A nanobody against the Kin17 WH-like domain

An exposed, acidic β-strand poses an awkward problem for a binding partner. Its backbone offers hydrogen bonds only to a chain in the right alignment, and its carboxylates are costly to take out of water unless other polar groups meet them. Such a strand lay at the centre of this site on a Kin17 WH-like domain-containing protein from rosids, and the binder was a 126-residue nanobody. All structures and changes in binding described here were computed, and none was checked by experiment.

Target sequence: MGKNDFLTPKEIANRIKAKGLQKLRSYCQICQKQCRDLNEFKCHCMSESHQRQMQIFGGNPIHRIVVGYSEKFEQNFVDLMKRSHRFSRVAATVVYNEFINDRHHVHMNSTQWATLTEFVEHLGRTGKCEVDQTENGCFITYIDRDSEGYIPQNA

Starting nanobody: QVQLVESGGGLVQAGGSLRLSCAASGRTTRIYRIGWFRQAQGKEREFVATISLRRGHTYYTNSVKGRFTISRDDATNTVYLQMNSLKPEDTAIYYCAAKRLGRSTKIYKPESYDYWGQGTQVTVSS

Computed backbone of the complex, before any changes:
């Protein structure tokens, strides 16, 4: 009955959003297991089944596993931009919400990036997107290197 | 390696208009954005407007929305700031700045811009 019964519709929506965000962070990418919350995720990471899955990756340092998922995350995100937002400027959060709607998406908590903003800054630095961080939000535009002839300069 | 030259400043009555120009030369192939900043006497340099040279997307500070328009001419590597309905509060030195790809993503911060012009004075009398 959720009997803090005096929650406003907005407060109810905020609780639903927060639970959804916790679920995104409570996913074990290696085991492909959705945990209900962070406590269950922590318990899962100590479990024997998780340790067996880590042994399958046991020839690879943990940083290589993270690099691999980071590359997949970036490739799949950029592919979504190319397919669905190729010629438009779009809020980064809108694209991310589309990205996570695919039940097979690579979860950000398996990657080197802690936040969407950190990832989007990476896209800007590497020339994958034009990134406009404004006071009113973060907007991204896909860069098609082959058709636009851009050659990013690295330090 | 990039030179920016502003022009079009001057004295104008309140309610009047001016068009500023920013001509870019040199190694411009890596410049993806040009912005305008202004600095009033005794104040910090503040953001006015910016435009992407790739897609033409614009962004304005709130106090100039609806009055100022930033635009570009790709053939001449020139960016314009059309300033209408000018107010005495718009009096400042106006600077053109250019931003390279792969730098800071905050497009309203002076620190994000790599090259700067010398500035042009705009004075709006009441």
């Amino acid at each position: 009955m959720g009997k803090n019964d005096f929650l406003t519709p907005k407060e109810i929506a905020n609780r639903i959003k927060a639970k959804g965000l916790q679920k995104l962070r409570s996913y074990c990418q290696i085991c492909q297991k959705q945990c209900r919350d962070l406590n269950e995720f922590k318990c899962h990471c100590m479990s024997e089944s998780h340790q067996r899955q880590m042994q399958i990756f046991g020839g690879n340092p943990i940083h290589r596993i993270v690099v691999g998922y980071s590359e997949k995350f970036e490739q799949n995100f950029v592919d979504l931009m190319k397919r669905s937002h190729r010629f438009s400027r779009v809020a980064a959060t809108v694209v991310y919400n589309e990205f996570i709607n695919d039940r097979h998406h690579v979860h950000m908590n398996s990657t080197q990036w802690a936040t969407l903003t950190e990832f989007v800054e990476h896209l800007g630095r590497t020339g994958k997107c034009e990134v406009d961080q404004t006071e009113n939000g973060c907007f991204i535009t896909y860069i098609d290197r082959d058709s636009e002839g851009y050659i990013p300069q690295n330090a | 390696q990039v030179q920016l030259v502003e022009s079009g400043g001057g004295l104008v009555q309140a309610g009047g208009s001016l068009r500023l120009s920013c001509a870019a030369s040199g190694r411009t192939t890596r410049i993806y954005r040009i912005g305008w900043f202004r600095q009033a006497q005794g104040k910090e340099r503040e953001f006015v407007a910016t435009i992407s040279l790739r897609r033409g997307h614009t962004y304005y500070t709130n106090s100039v929305k609806g009055r100022f328009t930033i635009s570009r001419d790709d053939a001449t590597n020139t960016v314009y700031l059309q300033m209408n309905s000018l107010k005495p509060e718009d009096t400042a030195i106006y600077y053109c700045a250019a931003k390279r790809l792969g730098r800071s993503t905050k497009i309203y911060k002076p620190e994000s811009y790599d090259y700067w012009g010398q500035g042009t004075q705009v004075t709006v009398s009441s």

Residues were numbered sequentially along each chain, without an antibody numbering scheme. In the starting model, the binder's R33, S52 and R54 gathered around target E130, while its T105 and I107 made backbone hydrogen bonds with target Q133. Each mutant was built from, and compared with, the best design up to that point, called the working design.

When the binder carried S104G, its predicted affinity rose. Neither serine nor glycine at this CDR3 position had a steady contact with the target, so the contacts did not explain the gain. Glycine may have allowed an easier turn just before the stretch that paired with the strand. The substitution entered the working design.

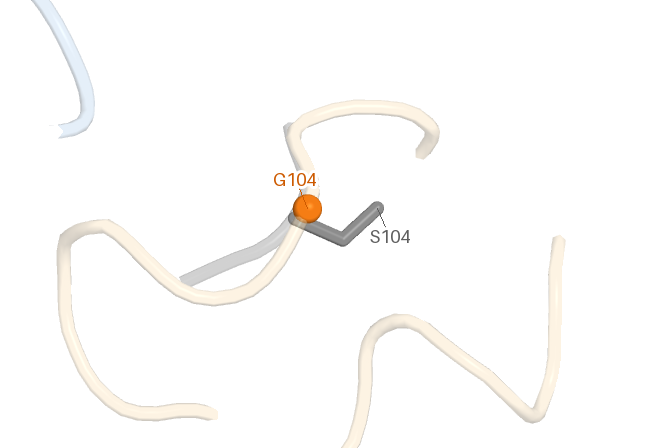
S104G, with no target residue near enough to draw; close-ups show the old side chain in gray, the new one in orange and target residues in blue. These views use one predicted model apiece and draw its polar contacts as dashes; the discussion ignores those that don't recur across predictions.

With Y59I, predicted binding deteriorated sharply. The CDR2 tyrosine had rested against target T134 and hydrogen-bonded to the backbone of E135. Isoleucine, short of both the reach and the hydroxyl, gave a mutant that could not be placed reliably on the target. Tyrosine was retained.

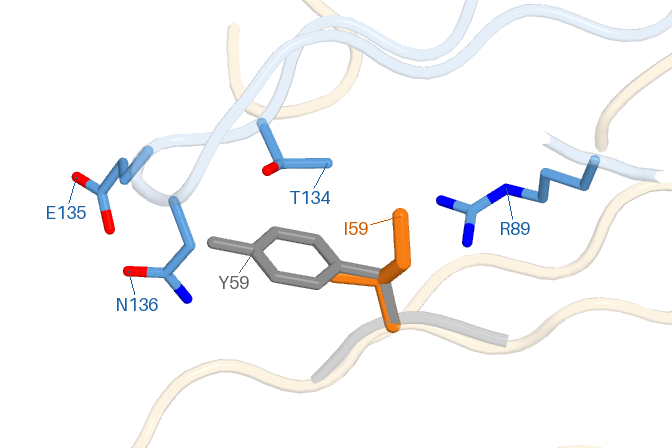
Y59I laid onto the earlier design's pose, near target R89, T134, E135 and N136.

The pair I107V+Y108S was predicted to be strongly affinity-reducing. In CDR3, I107 had lain against target D132 and T134 while pairing with the Q133 backbone, and Y108 had covered Q133, T134 and E135. No dependable complex emerged. Both substitutions removed bulk that probably sheltered the paired strands, and both were dropped.

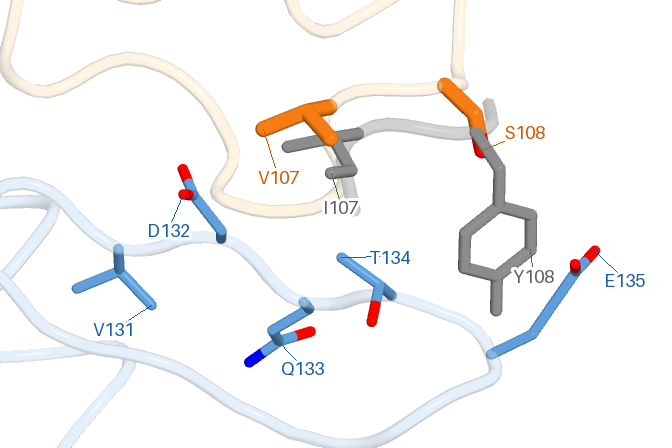
I107V+Y108S beside the target segment from V131 to E135.

Given Y59S, the binder's computed affinity fell, and its pose was uncertain. Serine kept a hydroxyl but held it much closer to the main chain, presumably too far from target E135 and with no ring to cover T134. The working design was unchanged.

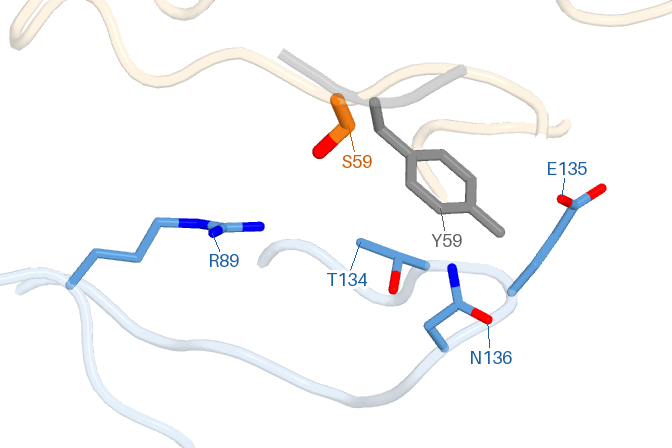
Y59S with target R89, T134, E135 and N136.

For Y32S, predicted binding improved. In the working design this CDR1 tyrosine had leaned on target Y150; the serine only grazed E130, and binder L101 lost its contact with target G127. The gain thus came without any strong new interaction, perhaps because the ring had fitted awkwardly near E130. Serine was carried forward.

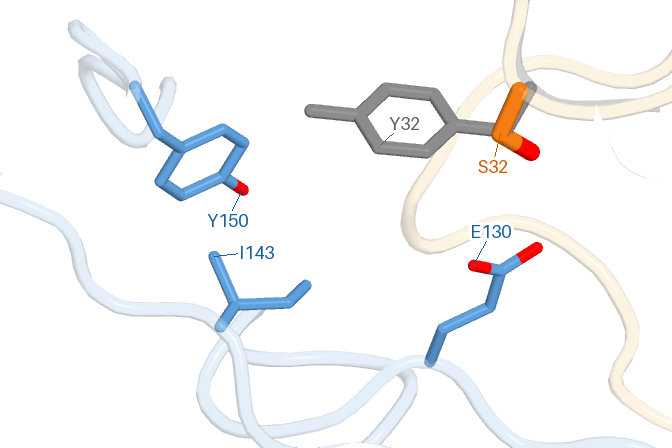
Y32S with target E130, I143 and Y150.

Y108F proved affinity-reducing in the calculation. Phenylalanine covered target Q133, T134 and E135 just as tyrosine had, so the contacts offered no explanation. The hydroxyl may have suited this polar surface or helped to hold the loop in shape. Tyrosine stayed.

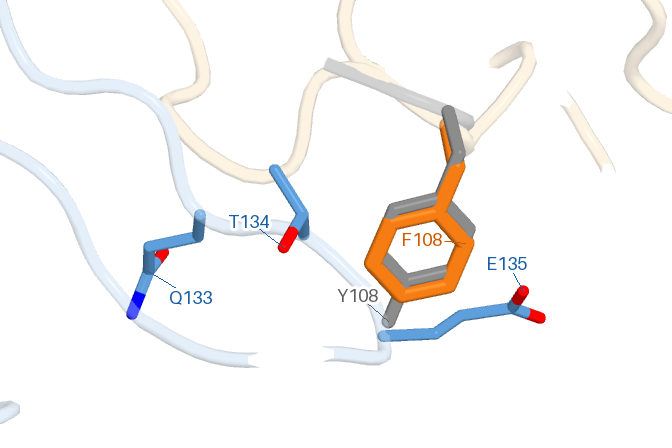
Y108F against target Q133, T134 and E135.

When G102P+I107Q was introduced, predicted affinity dropped steeply. Binder G102 had brushed G124 and R125 at the end of a target helix, and I107 had sat on the strand. The mutant found no reliable docking position. Proline could have constrained CDR3, and glutamine could have weakened its nonpolar contact, but the effects were not separable. Neither was kept.

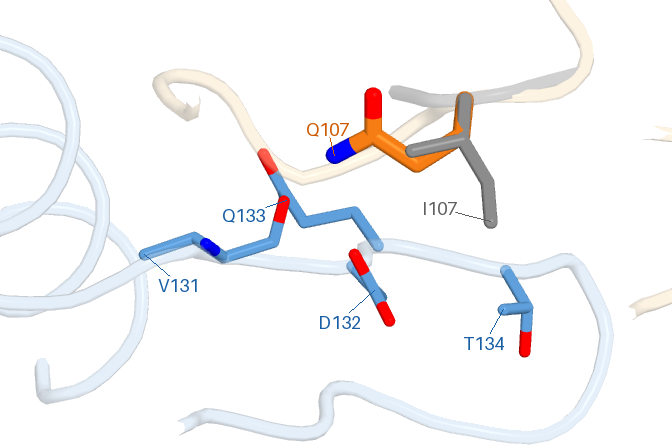
I107Q laid onto the earlier design's pose, beside target V131 to T134.

With S32A+T105S, modelled binding deteriorated greatly. Alanine grazed target E130 as serine had. Binder S105 preserved the threonine's contact with target V131 and its hydrogen bonds to Q133, and even added one to E121. The contacts therefore did not account for the loss, although threonine's β-branch generally favors an extended backbone and may have steadied the pairing. The pair was discarded.

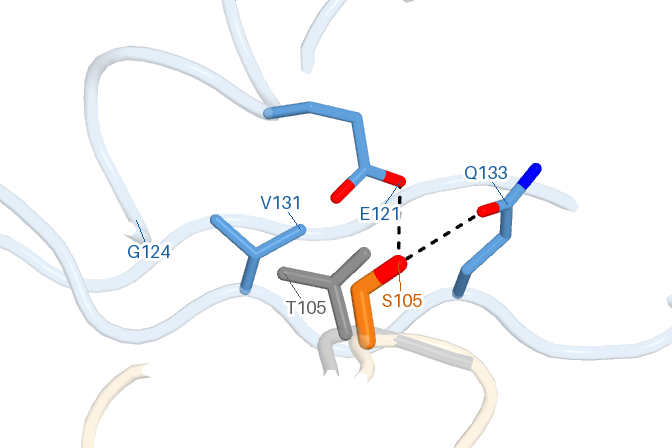
T105S among target E121, G124, V131 and Q133.

S52I was computed to be strongly affinity-reducing. The CDR2 serine had hydrogen-bonded to target E130, and the mutant yielded no trustworthy pose. Isoleucine could not donate that bond and probably crowded the carboxylate with hydrocarbon. Serine remained.

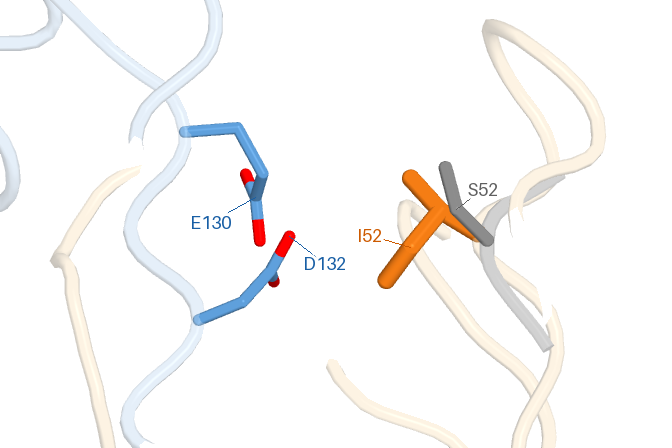
S52I near target E130 and D132.

Once the binder bore R54Y+Y59F, its expected affinity fell far. R54 in CDR2 had formed salt bridges with target E130 and E148 and a hydrogen bond to the Y142 backbone. The pair removed that positive charge together with the Y59 hydroxyl that could reach target E135, and no convincing complex formed. Either loss might have sufficed, and both substitutions were left behind.

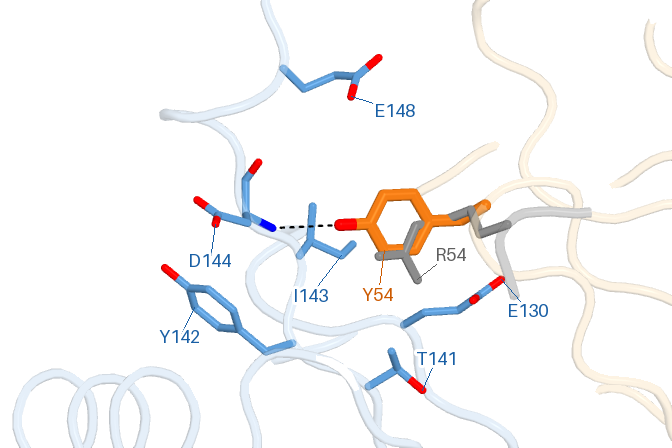
R54Y with target E130, T141, Y142, I143 and E148.

For S52D+Y108S, predicted binding worsened severely, and the pose was unresolved. Aspartate put a negative charge where the binder had donated a hydrogen bond to target E130, while serine removed the ring lying over Q133 to E135. Repulsion and lost packing were both plausible causes. The working design stood.

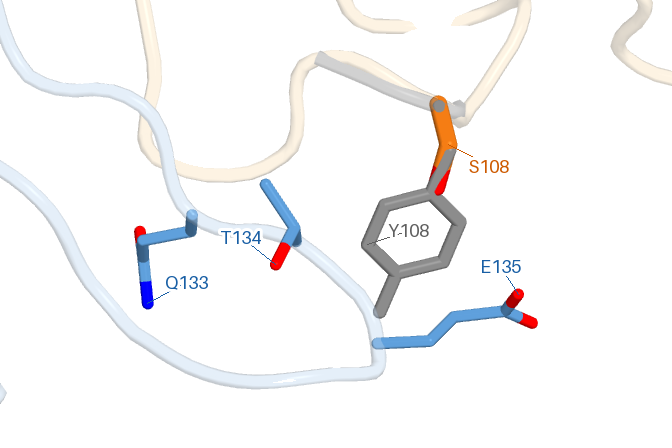
Y108S laid onto the earlier design's pose, next to target Q133, T134 and E135.

R55T+R103Y was predicted to be affinity-enhancing. In CDR2, R55 had contacted target F87 and T141, hydrogen-bonded to the F87 backbone and formed a salt bridge with E148; threonine merely skimmed T141. In CDR3, R103 had had no steady partner, and tyrosine lightly met target G124 and R125.

The pose shifted as well. Target E130 lost its bond to binder S52 but gained a hydrogen bond from S32 and a salt bridge from K99, while binder R54 bonded to target T141. The benefit may have come from this reseating, though neither substitution could be credited alone. Both joined the working design.

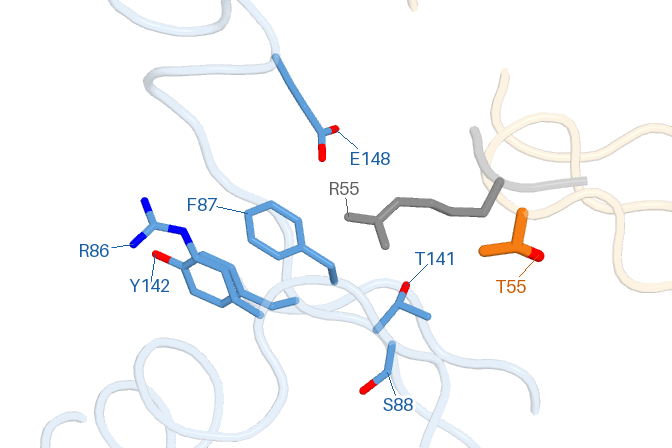
R55T with target F87, T141 and E148.

When the binder carried K99M, its predicted affinity declined. Methionine gave up this CDR3 residue's salt bridge with target E130 and found no steady contact. The pose moved: binder S52 and R54 engaged E130 and Y59 bonded to E135, but S32 let go of E130, and R54 lost its bonds to target T141 and Y142. The exchange apparently did not pay in this setting, and lysine was retained.

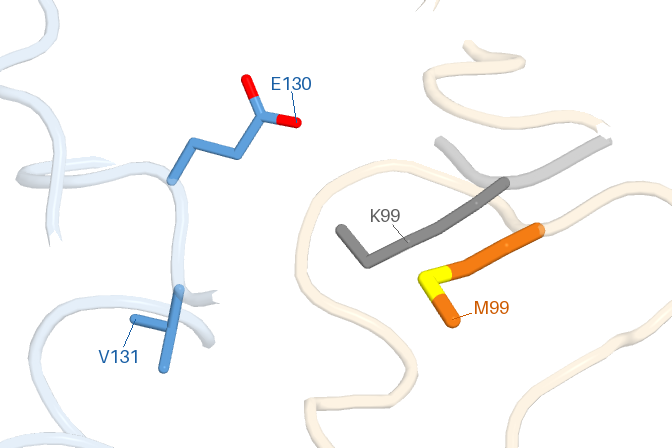
K99M near target E130 and V131.

With G102R+K106E, computed binding deteriorated markedly. The backbone of binder G102 had hydrogen-bonded to target E130, and K106 had lain along Q133. The mutant could not be positioned with any assurance. Arginine may have been too large for the glycine's place, and glutamate brought negative charge toward an acidic strand. Neither was adopted.

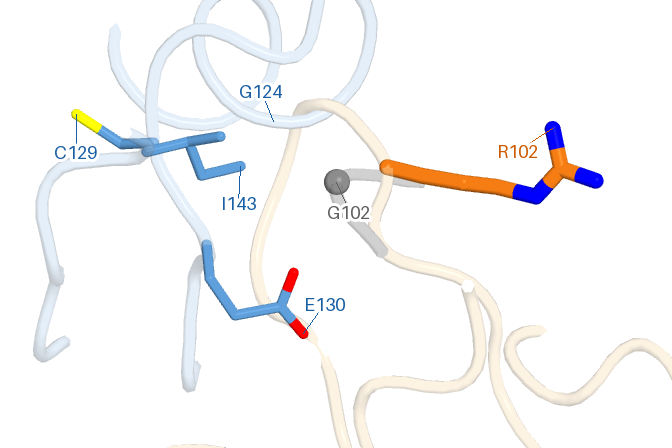
G102R laid onto the earlier design's pose, near target G124, C129, E130 and I143.

S32Y+L101K was strongly affinity-reducing in the prediction. The restored tyrosine traded a hydrogen bond with target E130 for contact with I151. Leucine in CDR3 had nestled against target E130, I143 and Y150, whereas lysine scarcely reached Q153. In the shifted pose, binder R33 and S52 engaged E130 and T55 settled on T141, but the K99 salt bridge and the R54 bonds to T141 and Y142 disappeared. A charged side chain probably suited the leucine's largely nonpolar patch poorly, though the tyrosine may also have contributed. The pair was set aside.

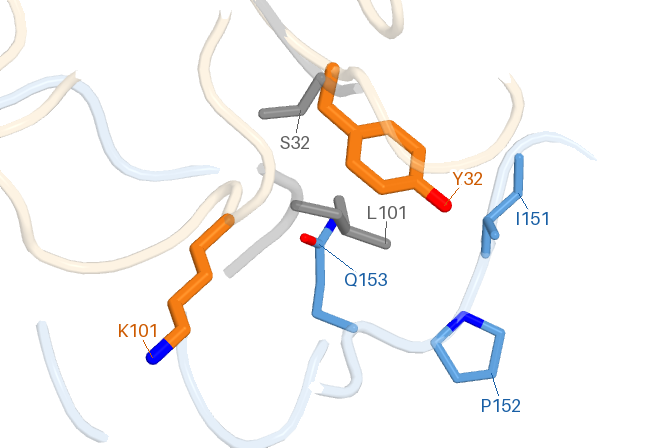
S32Y+L101K, with the old binder laid onto the new pose, near target I151, P152 and Q153.

Given S32I+K99M, the binder's predicted affinity rose. Isoleucine lay against target E130 where serine had hydrogen-bonded, and methionine again had no steady partner. As the pose shifted, binder R33 and R54 formed salt bridges with E130 and S52 regained its bond to it. The contacts of L101 and G102 with E130 were lost, as was the R54 bond to T141. Since K99M alone had been unfavorable, isoleucine made the difference in that background, perhaps by supporting this arrangement around E130; it was never tried with lysine present. Both substitutions were kept.

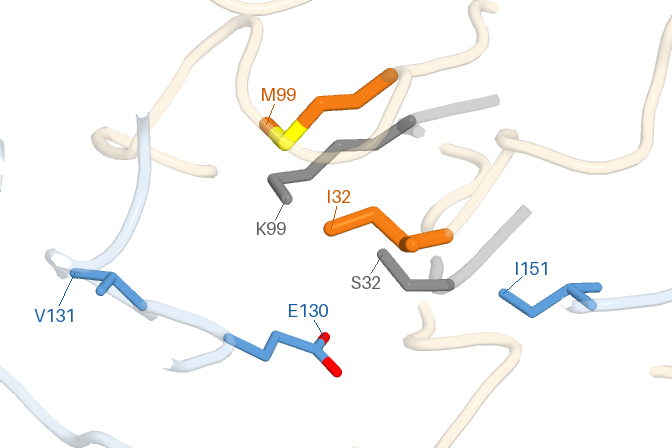
S32I+K99M with target E130, V131 and I151.

This mutant was the best design overall. It differed from the start by Y32I+R55T+K99M+R103Y+S104G, was predicted to bind far better, and had a confidently modelled interface.

Final nanobody: QVQLVESGGGLVQAGGSLRLSCAASGRTTRIIRIGWFRQAQGKEREFVATISLRTGHTYYTNSVKGRFTISRDDATNTVYLQMNSLKPEDTAIYYCAAMRLGYGTKIYKPESYDYWGQGTQVTVSS

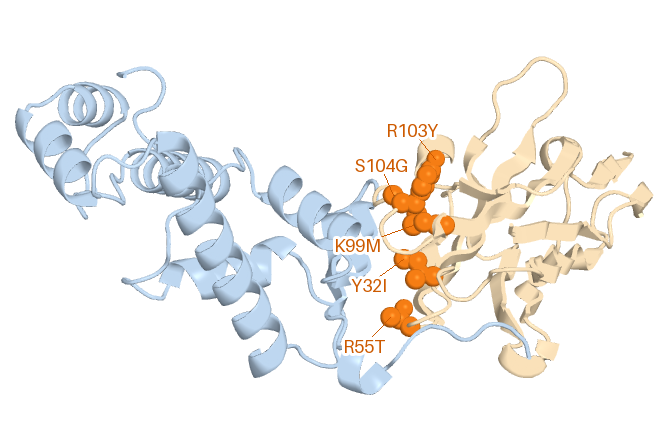
The final complex, with the target in pale blue, the binder in pale orange and side chains that differ from the start as orange spheres.

The predictions favored a binder that met the target's acidic residues with positive charges and hydrogen-bond donors: R33 for E130 and D132, R54 for E130 and E148, and a small hydroxyl at binder position 52 for E130. Along the strand, they favored β-branched T105 and I107 paired with the backbone of target Q133, flanked by full tyrosines at binder positions 59 and 108. Nonpolar L101 lay against target I143, and isoleucine served at binder position 32 when accompanied by M99. The support for T105, I107, R54 and L101 came from paired substitutions, and R33 was never varied.

The predictions went against shortening either of those tyrosines, removing the hydroxyl of Y108, or placing a bulky hydrophobe at position 52. Less directly, they argued against acidic residues facing the strand and against replacing G102. Positive charge was not needed everywhere, since the favored design had shed it at positions 55, 99 and 103 while keeping the arginines that faced target E130.